A binder for this site on small ribosomal subunit protein uS9 faces two kinds of chemistry at once. It has to cover a patch of aromatic and aliphatic side chains while accommodating the acidic groups and exposed backbone around it, which are costly to take out of water without a new partner.

Target sequence: MAKDDRFIATGKRKRSVARVIILPGDGQISINDREIEEYFPRARHRTVVNSPLVATGYESNVNIKIRVHGGGISGQAGAVRHGIARALTEVDPELRPELKRRGFLTRDARAKERRKAGLKKARKRPQFSKR

Starting design, a 70-residue minibinder: SLEARIRMFERRLRRFRRKQRRLQRERAYFRRHGDDDDRAEVEDDLYRIARQIRFLETILQAAREKARNQ

A model of the two together, with the target as the first chain:
Amino acid sequence: MAKDDRFIATGKRKRSVARVIILPGDGQISINDREIEEYFPRARHRTVVNSPLVATGYESNVNIKIRVHGGGISGQAGAVRHGIARALTEVDPELRPELKRRGFLTRDARAKERRKAGLKKARKRPQFSKR
Amino acid sequence: SLEARIRMFERRLRRFRRKQRRLQRERAYFRRHGDDDDRAEVEDDLYRIARQIRFLETILQAAREKARNQ
Repeated sequence: MAKDDRFIATGKRKRSVARVIILPGDGQISINDREIEEYFPRARHRTVVNSPLVATGYESNVNIKIRVHGGGISGQAGAVRHGIARALTEVDPELRPELKRRGFLTRDARAKERRKAGLKKARKRPQFSKR
Repeated sequence: SLEARIRMFERRLRRFRRKQRRLQRERAYFRRHGDDDDRAEVEDDLYRIARQIRFLETILQAAREKARNQ
């Protein structure tokens, strides 16, 4: 694989730090040399990790290699999500508005949930009807 | 669907290729009218867009191959 075919970014959440490498591929995710199901046995954390890929349509077309350390498992899942979102903006800057709107480019995912509930009327684009 | 995904990537690649053509025209303009900072910036932009185009081309090639095999 050529060096220029990969994009790299760092994600952070609380005390967790993730270095993310994204490459063209078939949807494989490796975390500290383990499969995502092994590293994150709970579906909630796997959903967090996959969410930027699903939002941008890349989930089955990239491979992602991740080194993550620090904090607990939930913080690491958040750091990984943040890093994947930043790597995707390096791949395609036009993805940034959607990733920002969903809160994937902030280190604190809880702020996005509160903004979505409280700031819907102030946004240019209507909020999704989730609740 | 795989076909909708291919169309999405094709639209993204067309946008990148249009941006690359704009950057190539800017490079020609800055060779005549820009300073060293202008020229360096556009060369960096051209390097970056080329990497982004290759990434999407690789994705599209694989996705089209998969569609032929389904």

The binder's second helix lays Phe55 across target Phe7, Ile22, Leu23, Pro24, Val62 and Val91, while its first helix runs beside target Thr56 to Asn61. All structures and binding effects here are computed, not measured. Each trial modifies the best design so far, called the incumbent.

## Trial 1: Phe9→Asn

Binder Phe9, on the first helix, rests against target Tyr58 and Asn61. What happens when a small polar amide replaces its ring?

Prediction: The variant is a poorer predicted binder and is set aside. It cannot be placed reliably on the target, so its contacts are unknown. Asparagine probably lacks the broad nonpolar face that suits Tyr58.

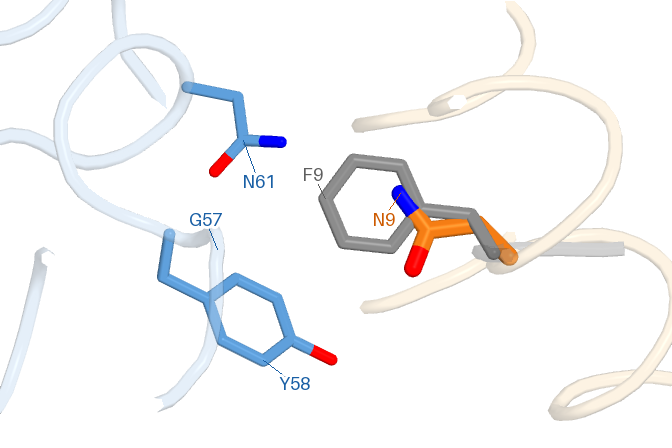
Phe9→Asn, with the old side chain in gray, the new one in orange, and target Gly57, Tyr58 and Asn61 in blue. Each close-up shows one of several predicted models, with close polar atoms joined by dashes; only those that persist from model to model count as bonds in the text.

## Trial 2: Arg5→Gln

One helical turn away, binder Arg5 forms a salt bridge with target Glu59 and a hydrogen bond to the Gly57 backbone. How does uncharged glutamine compare?

Prediction: The change is predicted to be neutral, and the incumbent stays. Gln5 hydrogen-bonds to target Ser60 and Asn61 instead. Either these bonds compensate, or the original ones contribute little.

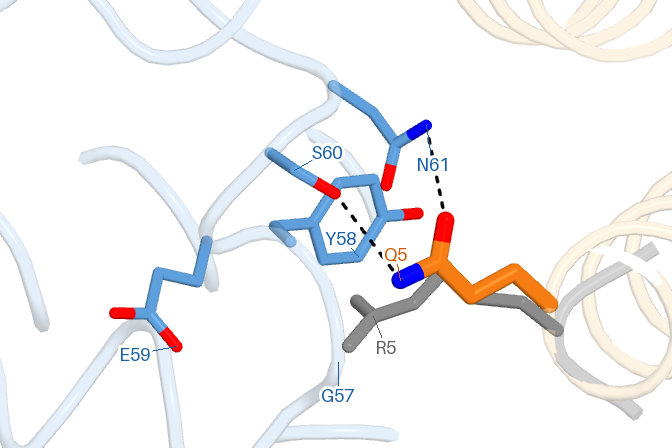
Arg5→Gln beside the target loop from Gly57 to Asn61.

## Trial 3: Arg5→His

Histidine is shorter than arginine and usually uncharged. What follows when it replaces the binder's link to target Gly57 and Glu59?

Prediction: Predicted binding is about the same, so Arg5 remains. His5 only grazes target Gly57, Glu59 and Asn61, which suggests that the salt bridge is dispensable.

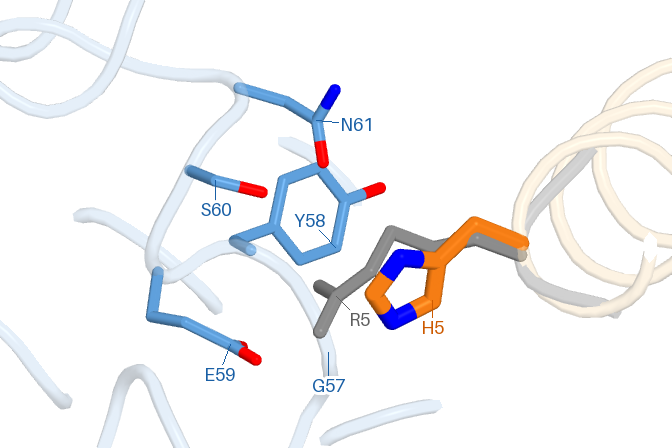
Arg5→His with target Gly57, Glu59, Asn61 and their loop neighbors.

## Trial 4: Arg5→Ser

Binder Arg5 uses its length to reach target Gly57 and Glu59. What does shortening it to serine do?

Prediction: This variant is predicted to bind about as well as the incumbent, which stays. Ser5 has no lasting contact with the target. Arginine's bonds may only just repay the cost of ordering a flexible side chain and stripping away its water.

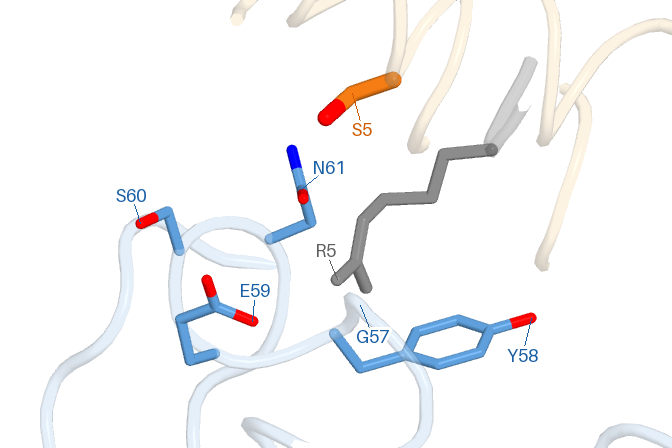
Arg5→Ser shown with target residues Gly57 through Asn61.

## Trial 5: Arg5→Trp/Met8→Ser/Arg51→Asn/Thr58→Met

On the binder's first helix, Arg5 bonds to target Gly57 and Glu59, and Met8 touches Gly57. On the second, Arg51 lies against target Asp4 and Phe7 and hydrogen-bonds to the Arg6 backbone, while Thr58 meets target Pro24. How does the design fare with all four replaced?

Prediction: The combination is predicted to be deleterious and is dropped. No dependable bound arrangement emerges. Shortening Met8 and Arg51 could remove packing, or tryptophan could crowd the loop, but no single change can be blamed.

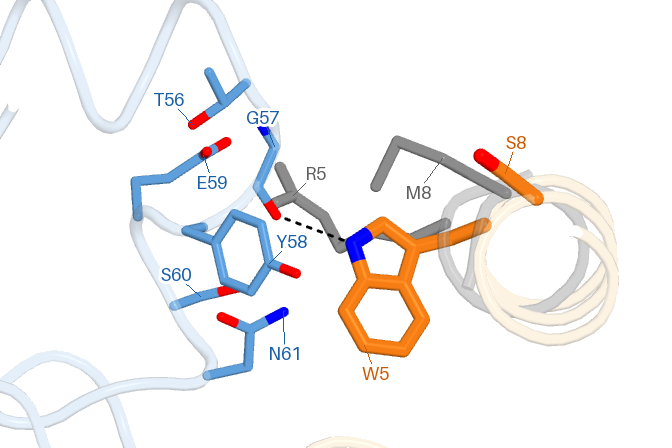
Arg5→Trp/Met8→Ser near target Thr56 to Asn61.

## Trial 6: Arg5→Glu

Binder Arg5 pairs its positive charge with target Glu59 and also bonds to Gly57. What is the effect of reversing that charge?

Prediction: Predicted binding is essentially unchanged, and the incumbent stands. Glu5 finds a hydrogen bond to target Asn61. This position seems exposed enough for an acid to avoid Glu59.

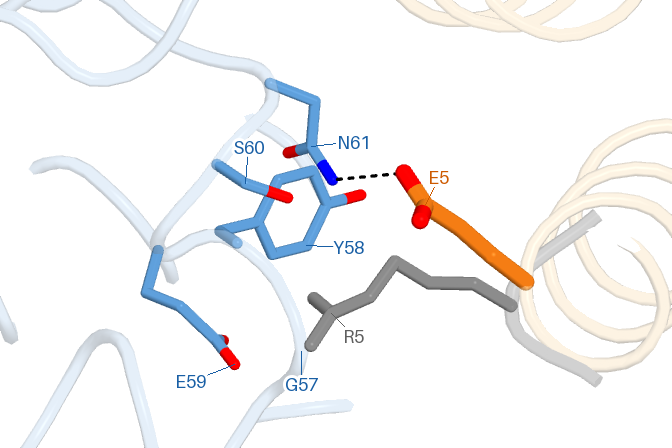
Arg5→Glu alongside the target loop containing Glu59 and Asn61.

## Trial 7: Thr58→Met

Binder Thr58 sits against target Pro24. What does the longer, flexible methionine do here on its own?

Prediction: It is predicted to be neutral and is not kept. Met58 still touches Pro24 and also reaches target Met1 and Asp5, perhaps too exposed a spot to add much. The loss in trial 5 therefore probably involves the other changes.

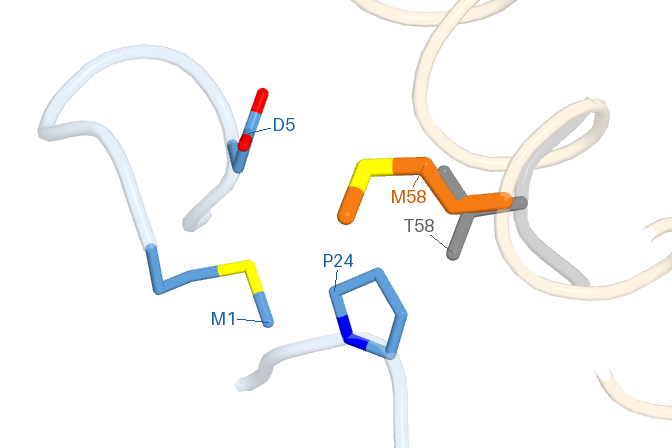
Thr58→Met with target Met1, Asp5 and Pro24.

## Trial 8: Gln52→Lys

Binder Gln52, on the second helix, lies against target Phe7 and Val91 and hydrogen-bonds to the backbone of Glu90. How does a positively charged lysine fare here?

Prediction: Predicted binding is weaker, so Gln52 stays. The modelled complex is too uncertain to show contacts. Lysine's ammonium tip may be a poor substitute for a flat group that can both pack and donate a hydrogen bond.

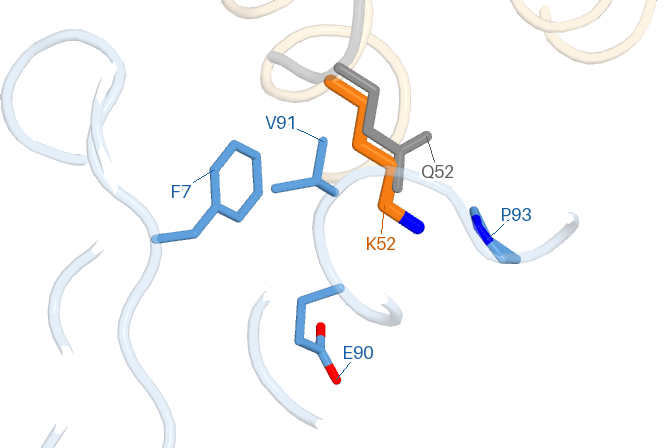
Gln52→Lys among target Phe7, Glu90, Val91 and Pro93.

## Trial 9: Asp38→Asn

Binder Asp38 ends a run of aspartates near the start of the second helix and has no stable target contact. What comes of turning its carboxylate into an amide?

Prediction: The variant is a far better predicted binder and becomes the incumbent. Asn38 rests against Arg125 in the target's basic C-terminal tail. That contact hardly explains so large a gain, since aspartate should also suit arginine. Easing repulsion within the binder's acidic run may help this end settle against the tail.

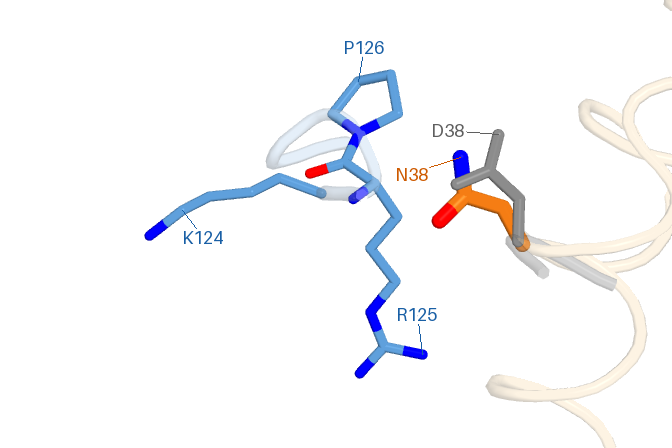
Asp38→Asn near target Lys124, Arg125 and Pro126, with the old binder overlaid on the new pose.

## Trial 10: Gln52→Leu

Binder Gln52 has nonpolar neighbors in target Phe7 and Val91, and a polar partner in the Glu90 backbone. How does a purely hydrophobic side chain do among them?

Prediction: Leucine is predicted to bind far worse and is rejected. No trustworthy pose is found. Leucine's side chain cannot hydrogen-bond, so it may leave the Glu90 carbonyl covered but unpaired.

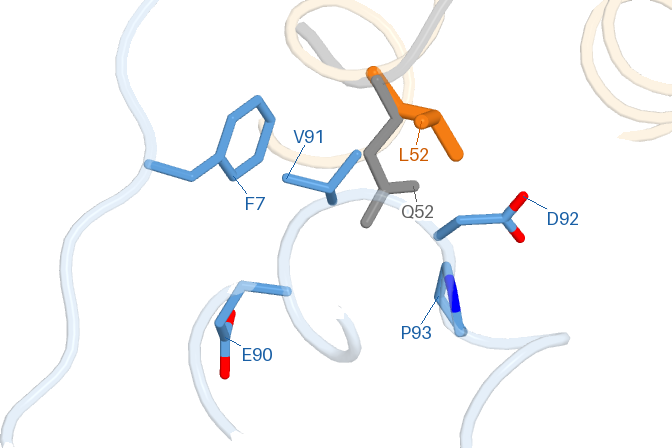
Gln52→Leu with target Phe7 and Glu90 to Pro93.

## Trial 11: Arg22→Gly/Glu26→Asp/Thr58→Val/Ile59→Val

In the incumbent, Arg22 touches target Ser129 and Lys130, bonding to the latter's backbone, and Glu26 touches target Phe128. Binder Thr58 and Ile59 both meet target Pro24, with Ile59 also reaching Tyr58 and Asn61. What is the net effect of changing both regions?

Prediction: Together the changes are predicted to be beneficial, and all four are carried forward. Gly22 and Asp26 make no steady contact, while both valines keep their predecessors' partners. Replacing threonine's hydroxyl with a methyl may suit the nonpolar ring of Pro24, but this trial cannot assign credit.

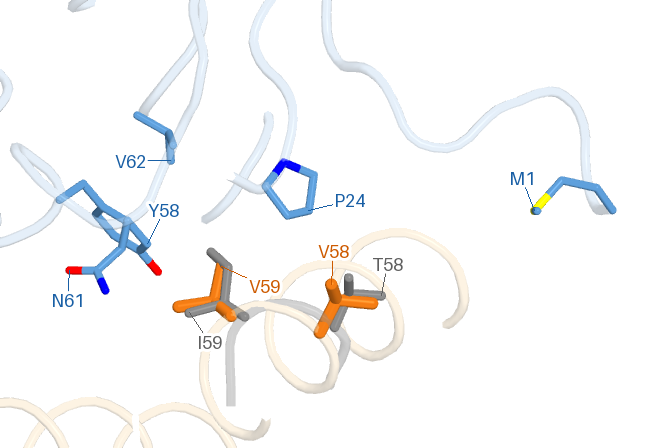
Thr58→Val/Ile59→Val with target Met1, Pro24, Tyr58, Asn61 and Val62.

## Trial 12: Arg25→Leu

Binder Arg25, on the first helix, has no regular partner on the target. Does trading its charge for a hydrophobic group matter?

Prediction: There is no clear difference in predicted binding, and Arg25 is retained. Leu25 brushes target Phe128 and Lys130. Binder Tyr29 and Phe30 now touch target Phe128 and Pro126, respectively, and binder Arg5 bonds to target Ser60. Extra contact with a probably flexible tail may be worth little.

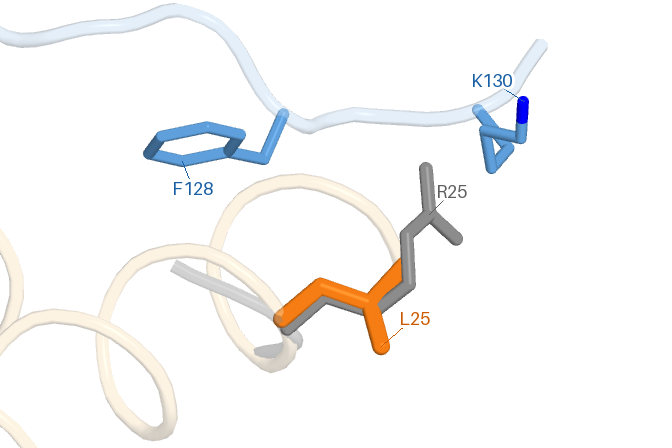
Arg25→Leu near target Phe128 and Lys130, with the old binder superimposed on the new pose.

## Trial 13: Val58→Ala

Binder Val58 presents its branched side chain to target Pro24. What happens when only a methyl group is left?

Prediction: The alanine variant is predicted to bind worse, so valine stays. Ala58 still touches Pro24, while binder Arg5 gains a hydrogen bond to target Ser60 and binder Arg54 a salt bridge to target Asp4. Alanine likely covers less of the proline, a loss these polar additions do not offset.

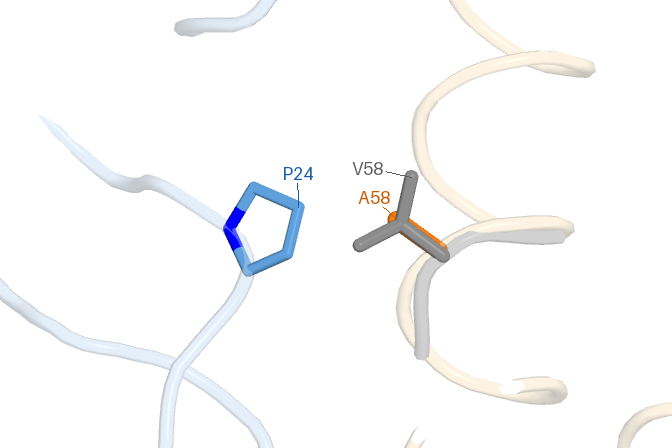
Val58→Ala beside target Pro24.

## Trial 14: Arg5→Lys

Binder Arg5 now bonds to target Asn61 as well as Glu59 and the Gly57 backbone. How does lysine, with the same charge on a more compact tip, compare?

Prediction: Predicted binding is stronger, and Lys5 joins the incumbent. It keeps all those interactions, packs against Gly57 and adds a hydrogen bond to target Ser60. Since removing or reversing the charge is neutral in the starting design, the gain plausibly reflects how the ammonium group fits among the loop's oxygens.

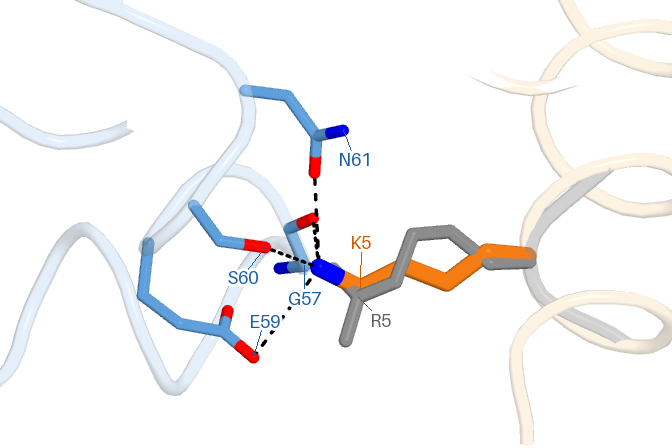
Arg5→Lys with target Gly57, Glu59, Ser60 and Asn61, the old binder laid over the new pose.

## Trial 15: Gln52→Arg

Binder Gln52 still contacts target Phe7, Val91 and the Glu90 backbone. What does a longer, charged arginine do in its place?

Prediction: The change is predicted to be neutral, leaving Gln52 in place. Arg52 preserves those contacts, reaches target Pro93 and forms a salt bridge with Glu90. Glutamine and arginine share a flat hydrogen-bond donor that lysine and leucine lack, which may explain the pattern here.

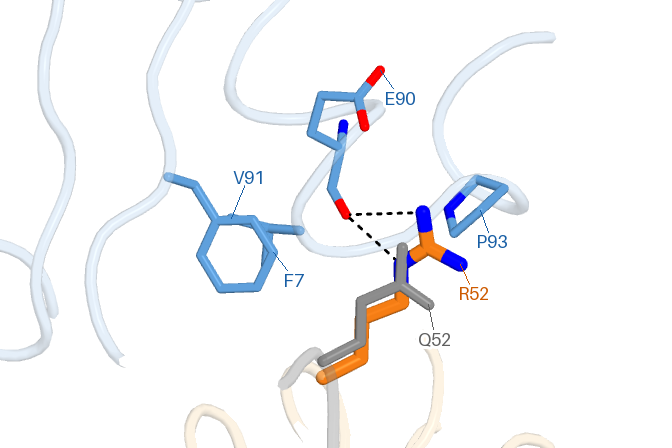
Gln52→Arg among target Phe7, Glu90, Val91 and Pro93.

## Trial 16: Arg39→Leu

Binder Arg39 follows Asn38 but makes no persistent target contact. What does leucine do at this position?

Prediction: The variant is an equally good predicted binder and is not adopted. Leu39 also stays clear of the target, probably facing solvent. A salt bridge appears elsewhere, between binder Arg15 and target Asp92, without evident benefit.

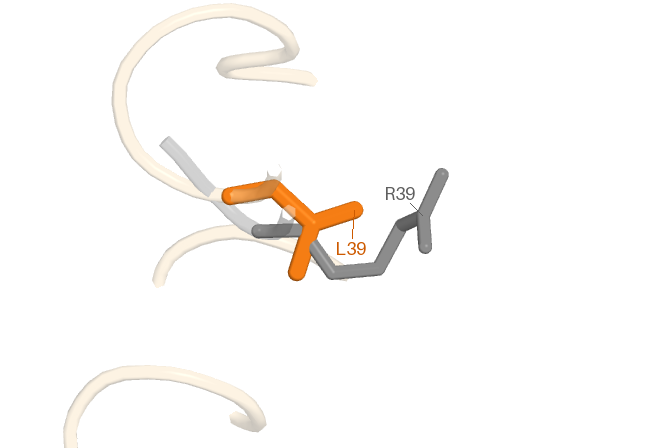
Arg39→Leu, with no target residue near enough to be drawn.

## Trial 17: Phe9→Ile

Binder Phe9 leans on target Tyr58 and Asn61. How does a side chain that is still hydrophobic, but branched and aliphatic, perform?

Prediction: Isoleucine is predicted to be strongly deleterious, and Phe9 stays. Ile9 loses steady contact with the target, and binder Lys5, Met8 and Arg12 lose their links to target Asn61, Gly57 and Thr56, respectively. Arg12 pairs with target Asp92 instead, and binder Leu56 meets Tyr58. Taken with the asparagine result, this suggests that the ring's reach and shape seat the first helix.

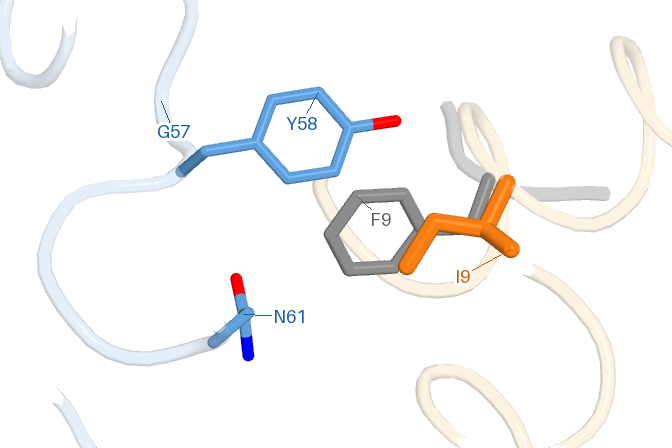
Phe9→Ile with target Gly57, Tyr58 and Asn61.

## Trial 18: Arg12→Lys/Glu41→Gly/Tyr47→Arg/Arg51→Lys

Binder Arg12 bonds to the backbone of target Thr56, Glu41 pairs with target Arg125, and Tyr47 bonds to target Asp4. Binder Arg51 bonds to the backbone of target Asp4 and Arg6 and lies against Asp4 and Phe7. What results from replacing all four?

Prediction: Predicted binding stays about level, so the incumbent is kept. Lys12 forms salt bridges with target Asp92 and Glu94, Lys51 retains the backbone bonds, and Gly41 and Arg47 have no steady partners. Binder Phe16 and Gln52 gain packing with target Glu94 and Pro93, respectively, while Lys5 and Met8 lose it with target Gly57, and Val59 with target Tyr58. Gains and losses may cancel.

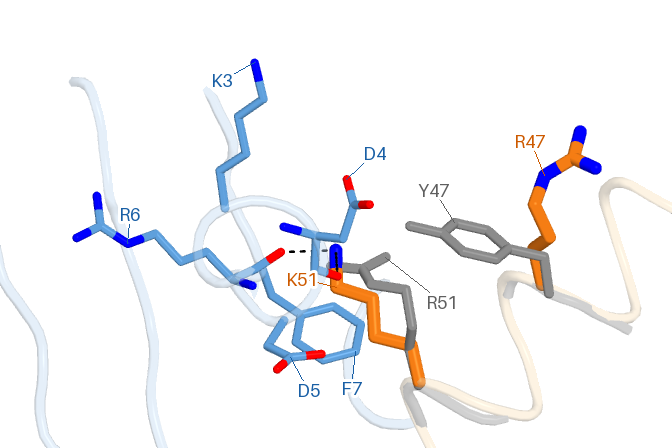
Tyr47→Arg/Arg51→Lys beside target Lys3 to Phe7.

## What the predictions favor

The best design comes from trial 14 and carries Arg5→Lys/Arg22→Gly/Glu26→Asp/Asp38→Asn/Thr58→Val/Ile59→Val. It is a far better predicted binder than the start, with a confidently modelled interface.

Its sequence: SLEAKIRMFERRLRRFRRKQRGLQRDRAYFRRHGDDDNRAEVEDDLYRIARQIRFLEVVLQAAREKARNQ

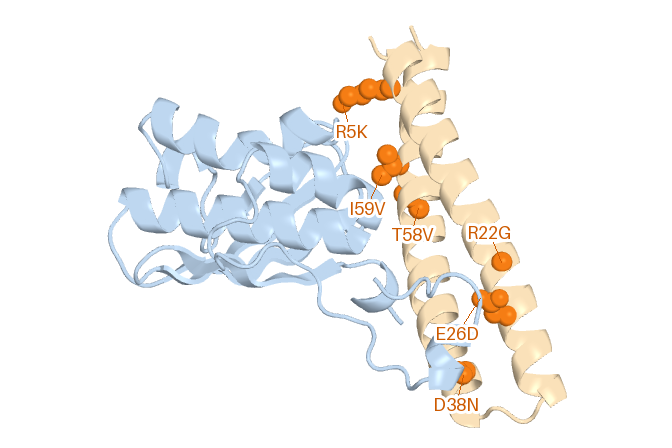
The whole final complex, with the target in pale blue, the binder in pale orange and side chains that differ from the start as orange spheres.

The predictions favor a nonpolar center, with binder Phe55, never varied, on the hydrophobic patch, valines at 58 and 59 against target Pro24, and an aromatic ring at 9 against target Tyr58. Around it, they favor a flat donor, glutamine or arginine, at 52 for the target's Glu90 backbone, and lysine at the otherwise tolerant position 5 for the Gly57 to Asn61 loop. Arginine or lysine at 51 can bond to the target backbone at Asp4 and Arg6.

Asparagine at 38 gives the largest predicted gain. In the final model it bonds to the backbone of target Lys121 and touches Ala122, while binder Glu41 and Asp45 pair with target Arg125.

The predictions argue against asparagine or isoleucine at 9, lysine or leucine at 52, alanine at 58 and aspartate at 38, and against assuming that more contacts at the rim make a better design.